# Mutational analysis of a nanobody designed against a DUF427 protein

The target was a DUF427 domain-containing protein from Methylobacteriaceae.

Target sequence: MAADGRTLKVVHRASGTVLAEGPTGWGMTRFDGGIYIRRRHLVGGTFSVGIVPGLCVYKGFYLSLDYTPPDGPVERALGWIYVVPNPLLPFIWYRVAVPKDHPALDCIA

Starting nanobody, numbered sequentially along the chain: QVQLVESGGGLVQAGGSLRLSCAASGRTSSLPNVGWFRQAQGKEREFVATITLSNGNTYYTNSVKGRFTISRDDATNTVYLQMNSLKPEDTAIYYCAAAVVDFGELAIIAELYDYWGQGTQVTVSS

Structure prediction before any mutation:
């Protein structure tokens, strides 16, 4: 949970779209292999609920998210969203999350 | 980064009609769900209607089906709620809300909406 105030950009490599941009910290939180993004910081393309649910016994129940860039093909299950989250982890509640090390993404600080 | 402004509320006799407007400004080109919620005095906020802006699908709470119609004008980035055959039990503050994730059928859940308007009062007298 680093809160240094620097702007973090998440870029979809194939389309060049900045899909999220916001301050590192509460707005865009690195946690457990993911970047948890307040939905107000989503700026390009569209995340849609996919059909694959999951359970992390530590973090809660989640739904997969597909990502559609503005002018390219859908990226299936690129992210996730915790819809029944662990109440002790407020920075994951109903946030869009993406993997920090995914080949489709470029995370620029 | 998104502002929602409701208008069109007011006082109307039972059986009458009102059209509510929700104008969105800021980042409006990627708002896949826009909907209406209402809160009567002393009651919890409840879902009224939602529209999925990418494909136009609509969902309504049962008590308003056949009487209310949600629609969108793409040219003005405005969502409307046409309320016909109004009843005194429709009296409430009506809130426009927008979500930045396409939640499909889950878009009846208020916690999934990111931006909320200030509300507009609708009062239906008998």
């Amino acid at each position: 949970m680093a809160a240094d105030g620097r702007t973090l950009k998440v870029v979809h490599r194939a389309s060049g779209t900045v899909l999220a941009e916001g301050p590192t910290g509460w707005g865009m939180t690195r946690f457990d292999g993911g970047i948890y993004i307040r939905r107000r910081h989503l700026v390009g393309g569209t995340f849609s609920v996919g059909i694959v649910p999951g359970l992390c016994v530590y973090k809660g129940f989640y739904l997969s998210l597909d990502y559609t860039p503005p002018d390219g093909p859908v990226e299936r299950a690129l992210g996730w969203i915790y819809v029944v989250p662990n109440p002790l982890l407020p920075f994951i509640w109903y946030r869009v999350a993406v993997p920090k090390d995914h080949p489709a993404l470029d995370c620029i600080a | 980064q998104v502002q929602l402004v409701e208008s069109g509320g007011g006082l109307v006799q039972a059986g009458g009609s009102l059209r509510l407007s929700c104008a969105a400004s800021g980042r409006t080109s990627s708002l896949p769900n826009v909907g209406w919620f209402r809160q009567a005095q002393g009651k919890e906020r409840e879902f009224v209607a939602t529209i999925t802006l990418s494909n136009g699908n609509t969902y309504y709470t049962n008590s308003v089906k056949g009487r209310f119609t949600i629609s969108r004008d793409d040219a003005t980035n405005t969502v409307y709620l046409q309320m016909n055959s109004l009843k005194p039990e429709d009296t409430a503050i009506y809130y426009c809300a927008a979500a930045v994730v396409d939640f499909g059928e889950l878009a009846i859940i208020a916690e999934l909406y990111d931006y909320w308007g200030q509300g507009t009062q609708v009062t239906v007298s008998s």

All structures and binding effects described here were computed, not measured in the laboratory.

## 1. L106→I + E111→T

With the starting design as parent, L106→I + E111→T left predicted affinity at baseline. Both sites lay in CDR3. I106 grazed target L63, as leucine had. T111 gave up the glutamate's backbone hydrogen bond to target R39 but packed against target Y94, possibly an even exchange. The parent was kept.

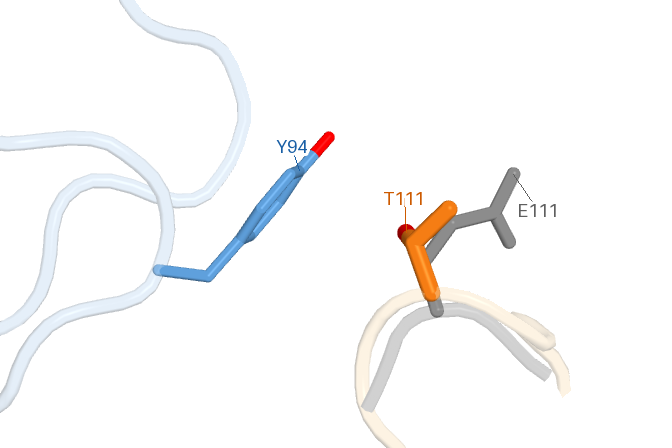
E111→T beside target Y94, with the old side chain gray, the new one orange and target residues blue. Here and below, any dashes link polar atoms that lie close in one sampled model; the text counts only contacts that most of the models share.

## 2. P32→L + Y113→K

P32→L + Y113→K yielded a much looser predicted binder and was discarded. In the parent, CDR1 residue P32 rested on target T46, and CDR3 residue Y113 brushed target R39. The mutant could not be placed reliably. Lysine near R39 might have been repelled, but neither mutation could be singled out.

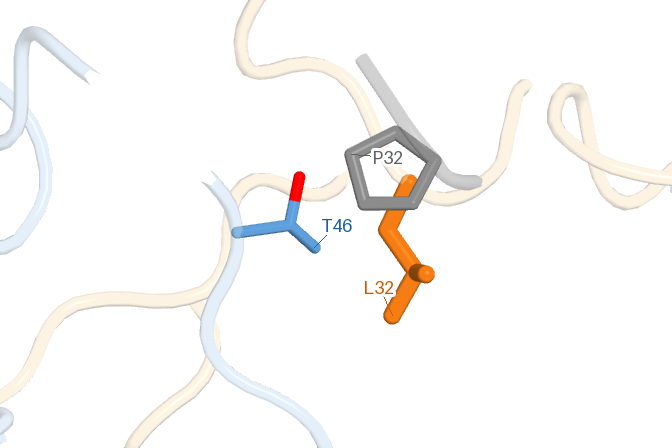
P32→L near target T46, overlaid on the parent's pose.

## 3. P32→R + I109→R

Relative to the parent, P32→R + I109→R was predicted to bind better. R32 kept the packing on target T46 and added a hydrogen bond to it. In CDR3, where I109 had made no stable contact, R109 hydrogen-bonded to target Y94 and the backbone of V83. Long hydrogen-bond donors apparently reached groups that the nonpolar residues could not satisfy. This mutant became the parent.

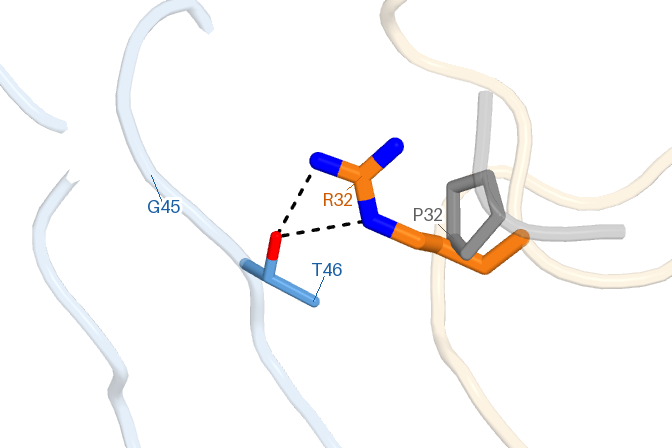
P32→R with target G45 and T46.

## 4. D102→V + F103→M + L112→F

With D102→V + F103→M + L112→F, all in CDR3, modelled binding improved greatly, and the mutant became the parent. V102 preserved the backbone pairing with target strand residues F47 and V49 and the packing on S48; valine's preference for strands may have helped. M103 only skimmed target V49, whereas phenylalanine had packed on V49 and I81. F112 kept the backbone bond to target R39 and extended its packing from Y94 to I81 and V83.

Elsewhere, binder L106 settled onto target V49 and L63, R32 bonded to the target G45 backbone, and R109 lost its bond to Y94. The gain could not be assigned to one mutation.

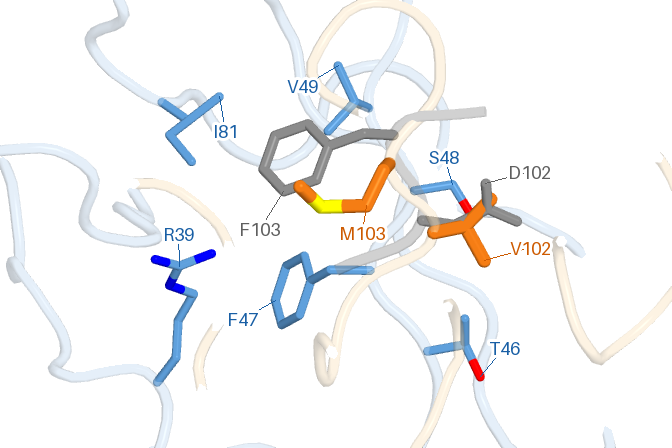
D102→V and F103→M with target R39, T46, F47, S48, V49 and I81.

## 5. R32→L + L106→V + Y113→F

As a result of R32→L + L106→V + Y113→F, much predicted affinity was lost, and the parent stood. No reliable complex emerged. Leucine could not reproduce R32's hydrogen bonds to target G45 and T46, and valine may have been too short to replace L106 against V49, L63 and V83. Y113 had only brushed R39.

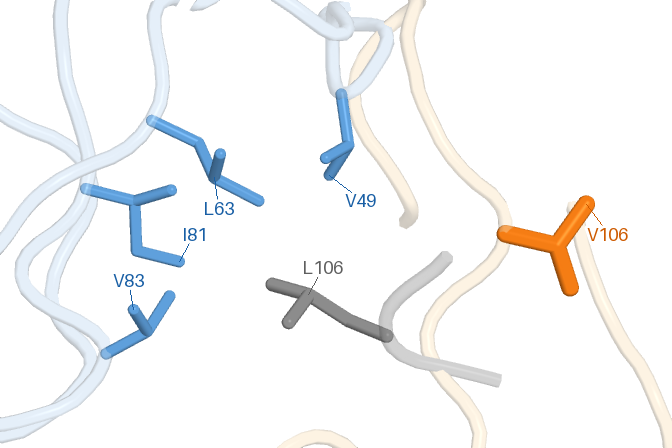
L106→V near target V49, L63, I81 and V83, overlaid on the parent's pose.

## 6. V102→F + R109→Y

Against the parent, V102→F + R109→Y sharply lowered predicted affinity and was dropped. F102 retained the strand pairing and S48 packing, but Y109 lost arginine's bond to the target V83 backbone. Binder V101 and M103 gained packing, yet this evidently did not compensate: L106 also left target V49 and L63, and R32 released G45.

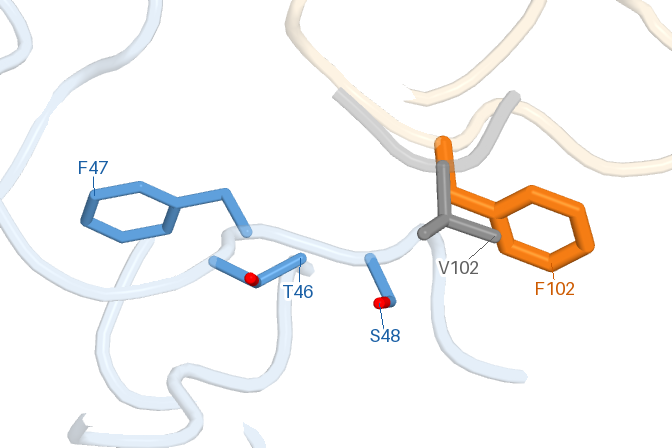
V102→F with target T46, F47 and S48.

## 7. V102→I + R109→E

V102→I + R109→E gave a looser predicted binder, and the parent remained. I102 kept the strand pairing and added packing on target T46. E109, unable to donate a hydrogen bond through its charged side chain, lost the link to V83. Binder Q1 and V101 gained contacts, but L106 left target V49 and F112 lost its bond to R39.

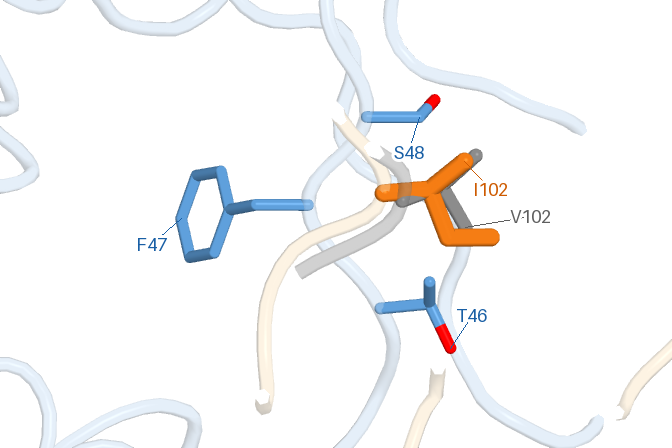
V102→I with target T46, F47 and S48.

## 8. V101→Q + L106→F

Compared with the parent, V101→Q + L106→F was expected to bind far worse and was set aside. V101 had packed on target F47, and L106 on V49, L63 and V83. The mutant had no dependable binding geometry. Either a polar amide or a rigid ring might have upset these nonpolar contacts.

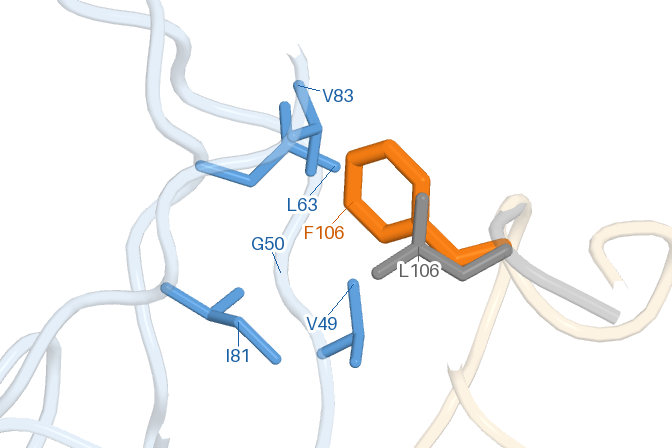
L106→F near target V49, G50, L63, I81 and V83, overlaid on the parent's pose.

## 9. V102→L + F112→R

With V102→L + F112→R, modelled binding deteriorated severely, so the parent was kept. The complex was again too uncertain to interpret. Arginine would have brought a charge to the patch that F112 covered, target I81, V83 and Y94, close to the positive R39. Leucine might also have suited the strand pairing less well than valine.

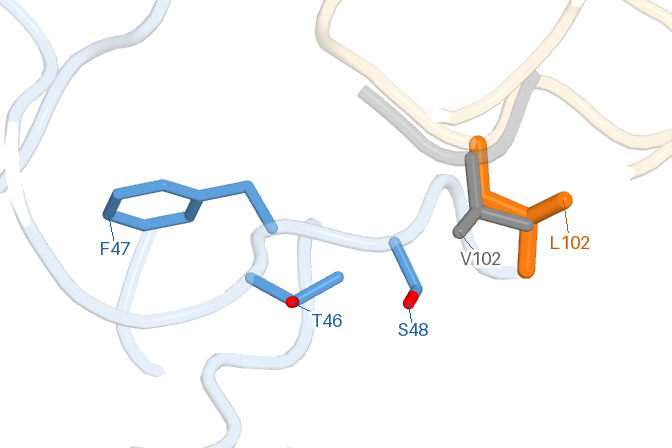
V102→L near target T46, F47 and S48, overlaid on the parent's pose.

## 10. I108→T

Through I108→T, predicted affinity was neither appreciably gained nor lost. Neither residue made a lasting target contact at this CDR3 position, which probably explained the tolerance of a polar group. The parent was unchanged.

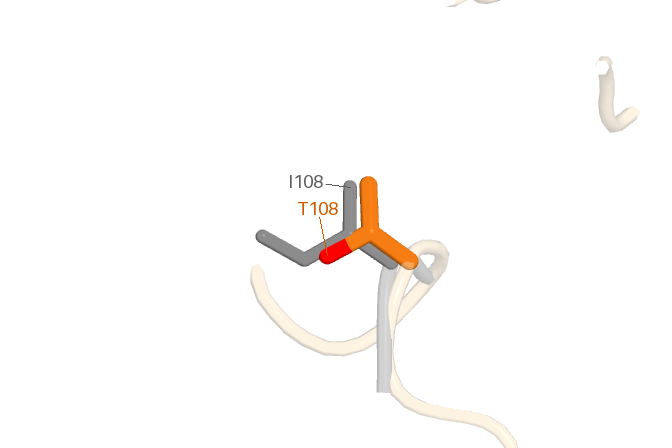
I108→T, with no target residue close enough to be drawn.

## 11. G104→A + L106→F + F112→Y

Taking the parent as baseline, G104→A + L106→F + F112→Y greatly reduced predicted affinity and was discarded. In CDR3, A104 grazed target V49 as glycine had. F106 retained L63 but lost V49 and V83, suggesting a poorer fit than leucine. Y112 kept the packing but lost the backbone bond to R39. Although binder M103 reached target I81, R109 lost its bond to V83.

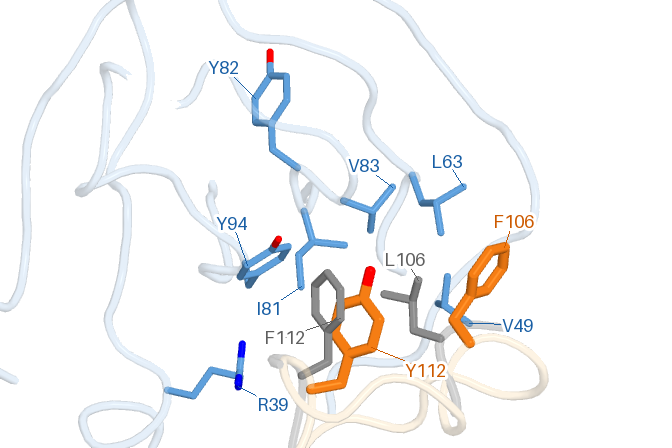
F112→Y and L106→F with target R39, V49, L63, I81, Y82, V83 and Y94.

## 12. V100→S + F112→L

V100→S + F112→L produced a predicted binder roughly equivalent to the parent, which was retained. In CDR3, S100 only brushed target R39 and L42, where valine had packed on R39. L112 kept the R39 bond and Y94 packing but lost I81 and V83. New contacts from binder R27 to the target R40 backbone and from V101 to R39 may have compensated.

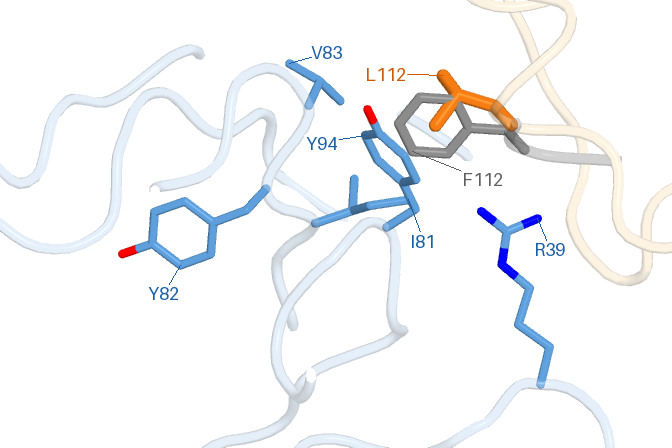
F112→L with target R39, I81, Y82, V83 and Y94.

## 13. R109→Y

Relative to the parent, R109→Y was predicted to bind much worse and was dropped. Tyrosine lost the hydrogen bond to the target V83 backbone and found no stable replacement, suggesting that arginine's flexible reach mattered. This mutation alone could have accounted for the decline in mutant 6, leaving the effect of F102 unresolved.

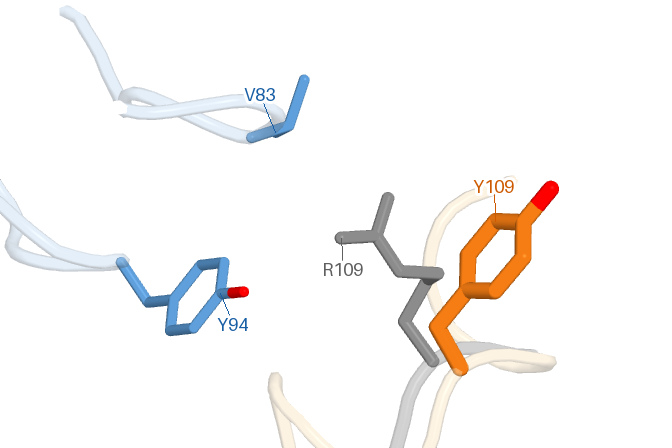
R109→Y with target V83 and Y94.

## 14. V101→I + V102→F + F112→Y

With V101→I + V102→F + F112→Y, computed binding fell far below that of the parent, which remained. The mutations enlarged residues that had contacted target F47, the F47–V49 strand and the I81/V83/Y94 patch, respectively. Crowding was plausible, but no trustworthy pose was available to confirm it.

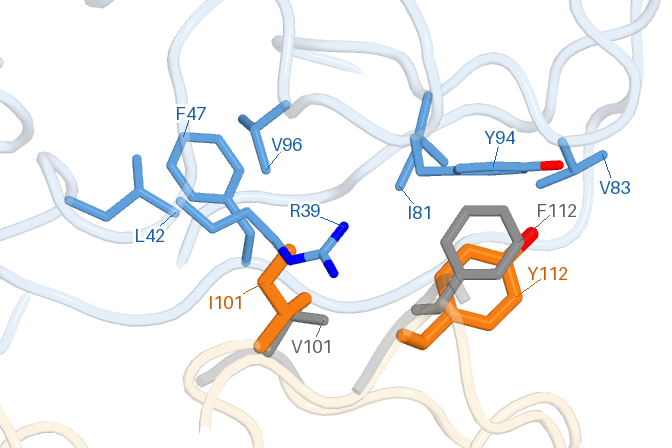
F112→Y and V101→I with target R39, L42, F47, I81, V83, Y94 and V96.

## 15. E105→P

As a result of E105→P, predicted affinity was gained, and the mutant became the parent. The CDR3 glutamate had only skimmed target I51 and L63, whereas proline packed on strand residues V49 and G50. Its compact nonpolar ring probably suited this surface better than a carboxylate and may also have stiffened the loop.

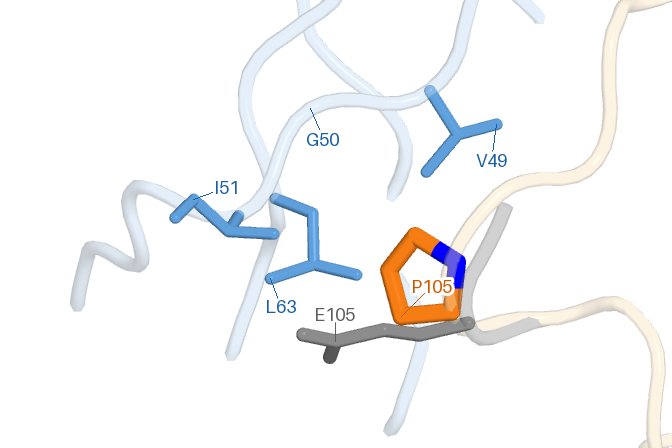
E105→P with target V49, G50, I51 and L63.

## 16. F112→W

Against the new parent, F112→W lowered predicted affinity and was not retained. Tryptophan kept phenylalanine's contacts, and binder R27 gained a bond to target R40. However, L106 lost its packing on target I81, R109 its bond to V83, and D114 its packing on R39. The larger ring seemed to fit at its neighbours' expense.

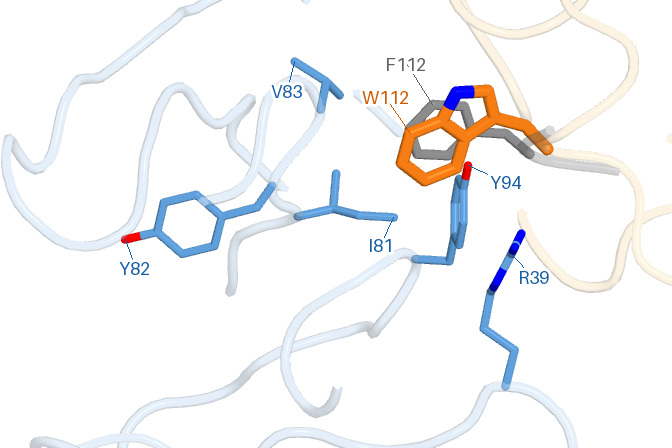
F112→W with target R39, I81, Y82, V83 and Y94.

## 17. V102→G

V102→G yielded a far looser predicted binder, and the parent stood. Backbone pairing with target F47 and V49 survived, but packing on S48 vanished. Binder M103 reached target I81, while P105 left V49 and G50, and R32 released G45. A side chain here apparently both supplied packing and steadied the loop.

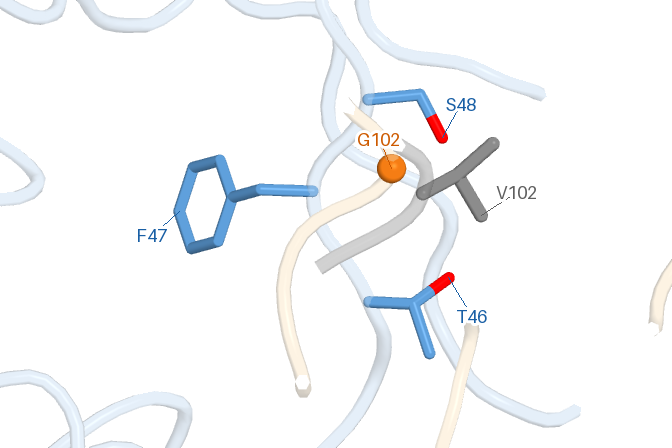
V102→G with target T46, F47 and S48.

## The resulting design

Mutant 15 was the best overall, with a confidently modelled interface and far better predicted binding than the start. It carried P32→R + D102→V + F103→M + E105→P + I109→R + L112→F.

Final sequence: QVQLVESGGGLVQAGGSLRLSCAASGRTSSLRNVGWFRQAQGKEREFVATITLSNGNTYYTNSVKGRFTISRDDATNTVYLQMNSLKPEDTAIYYCAAAVVVMGPLAIRAEFYDYWGQGTQVTVSS

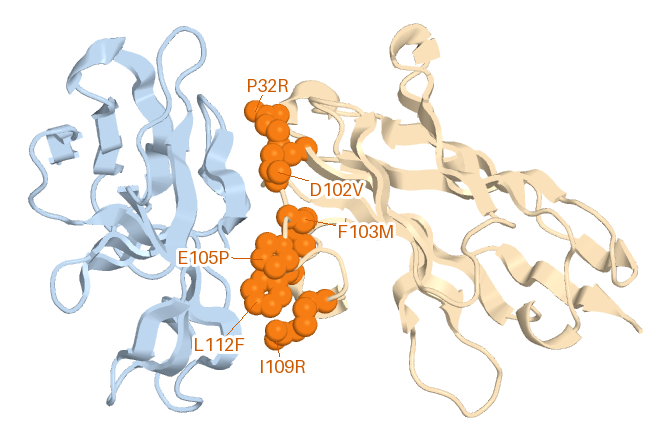
The whole final complex, with the target pale blue, the binder pale orange and side chains differing from the start as orange spheres.

## What the predictions favored

The predictions favored a CDR3 paired backbone to backbone with target F47 and V49, with valine at binder position 102 packing on S48. Around it lay nonpolar binder residues: V101 on target F47, P105 on V49 and G50, and L106 on V49, L63, I81 and V83. F112 covered target I81, V83 and Y94, although leucine was tolerated there alongside S100.

Polar contacts completed the interface. Binder R109 bonded to the target V83 backbone, and R32 to G45 and T46, though position 32 was never varied alone. Target R39 was held by packing from V100, the F112 backbone and a salt bridge with D114. Position 108 accepted threonine.

Single mutations argued against glycine at binder position 102, tyrosine at 109 and tryptophan at 112. Leucine at 32, phenylalanine at 102 or 106, glutamate at 109, and tyrosine or arginine at 112 appeared only in unfavorable combinations, so the case against each was less certain.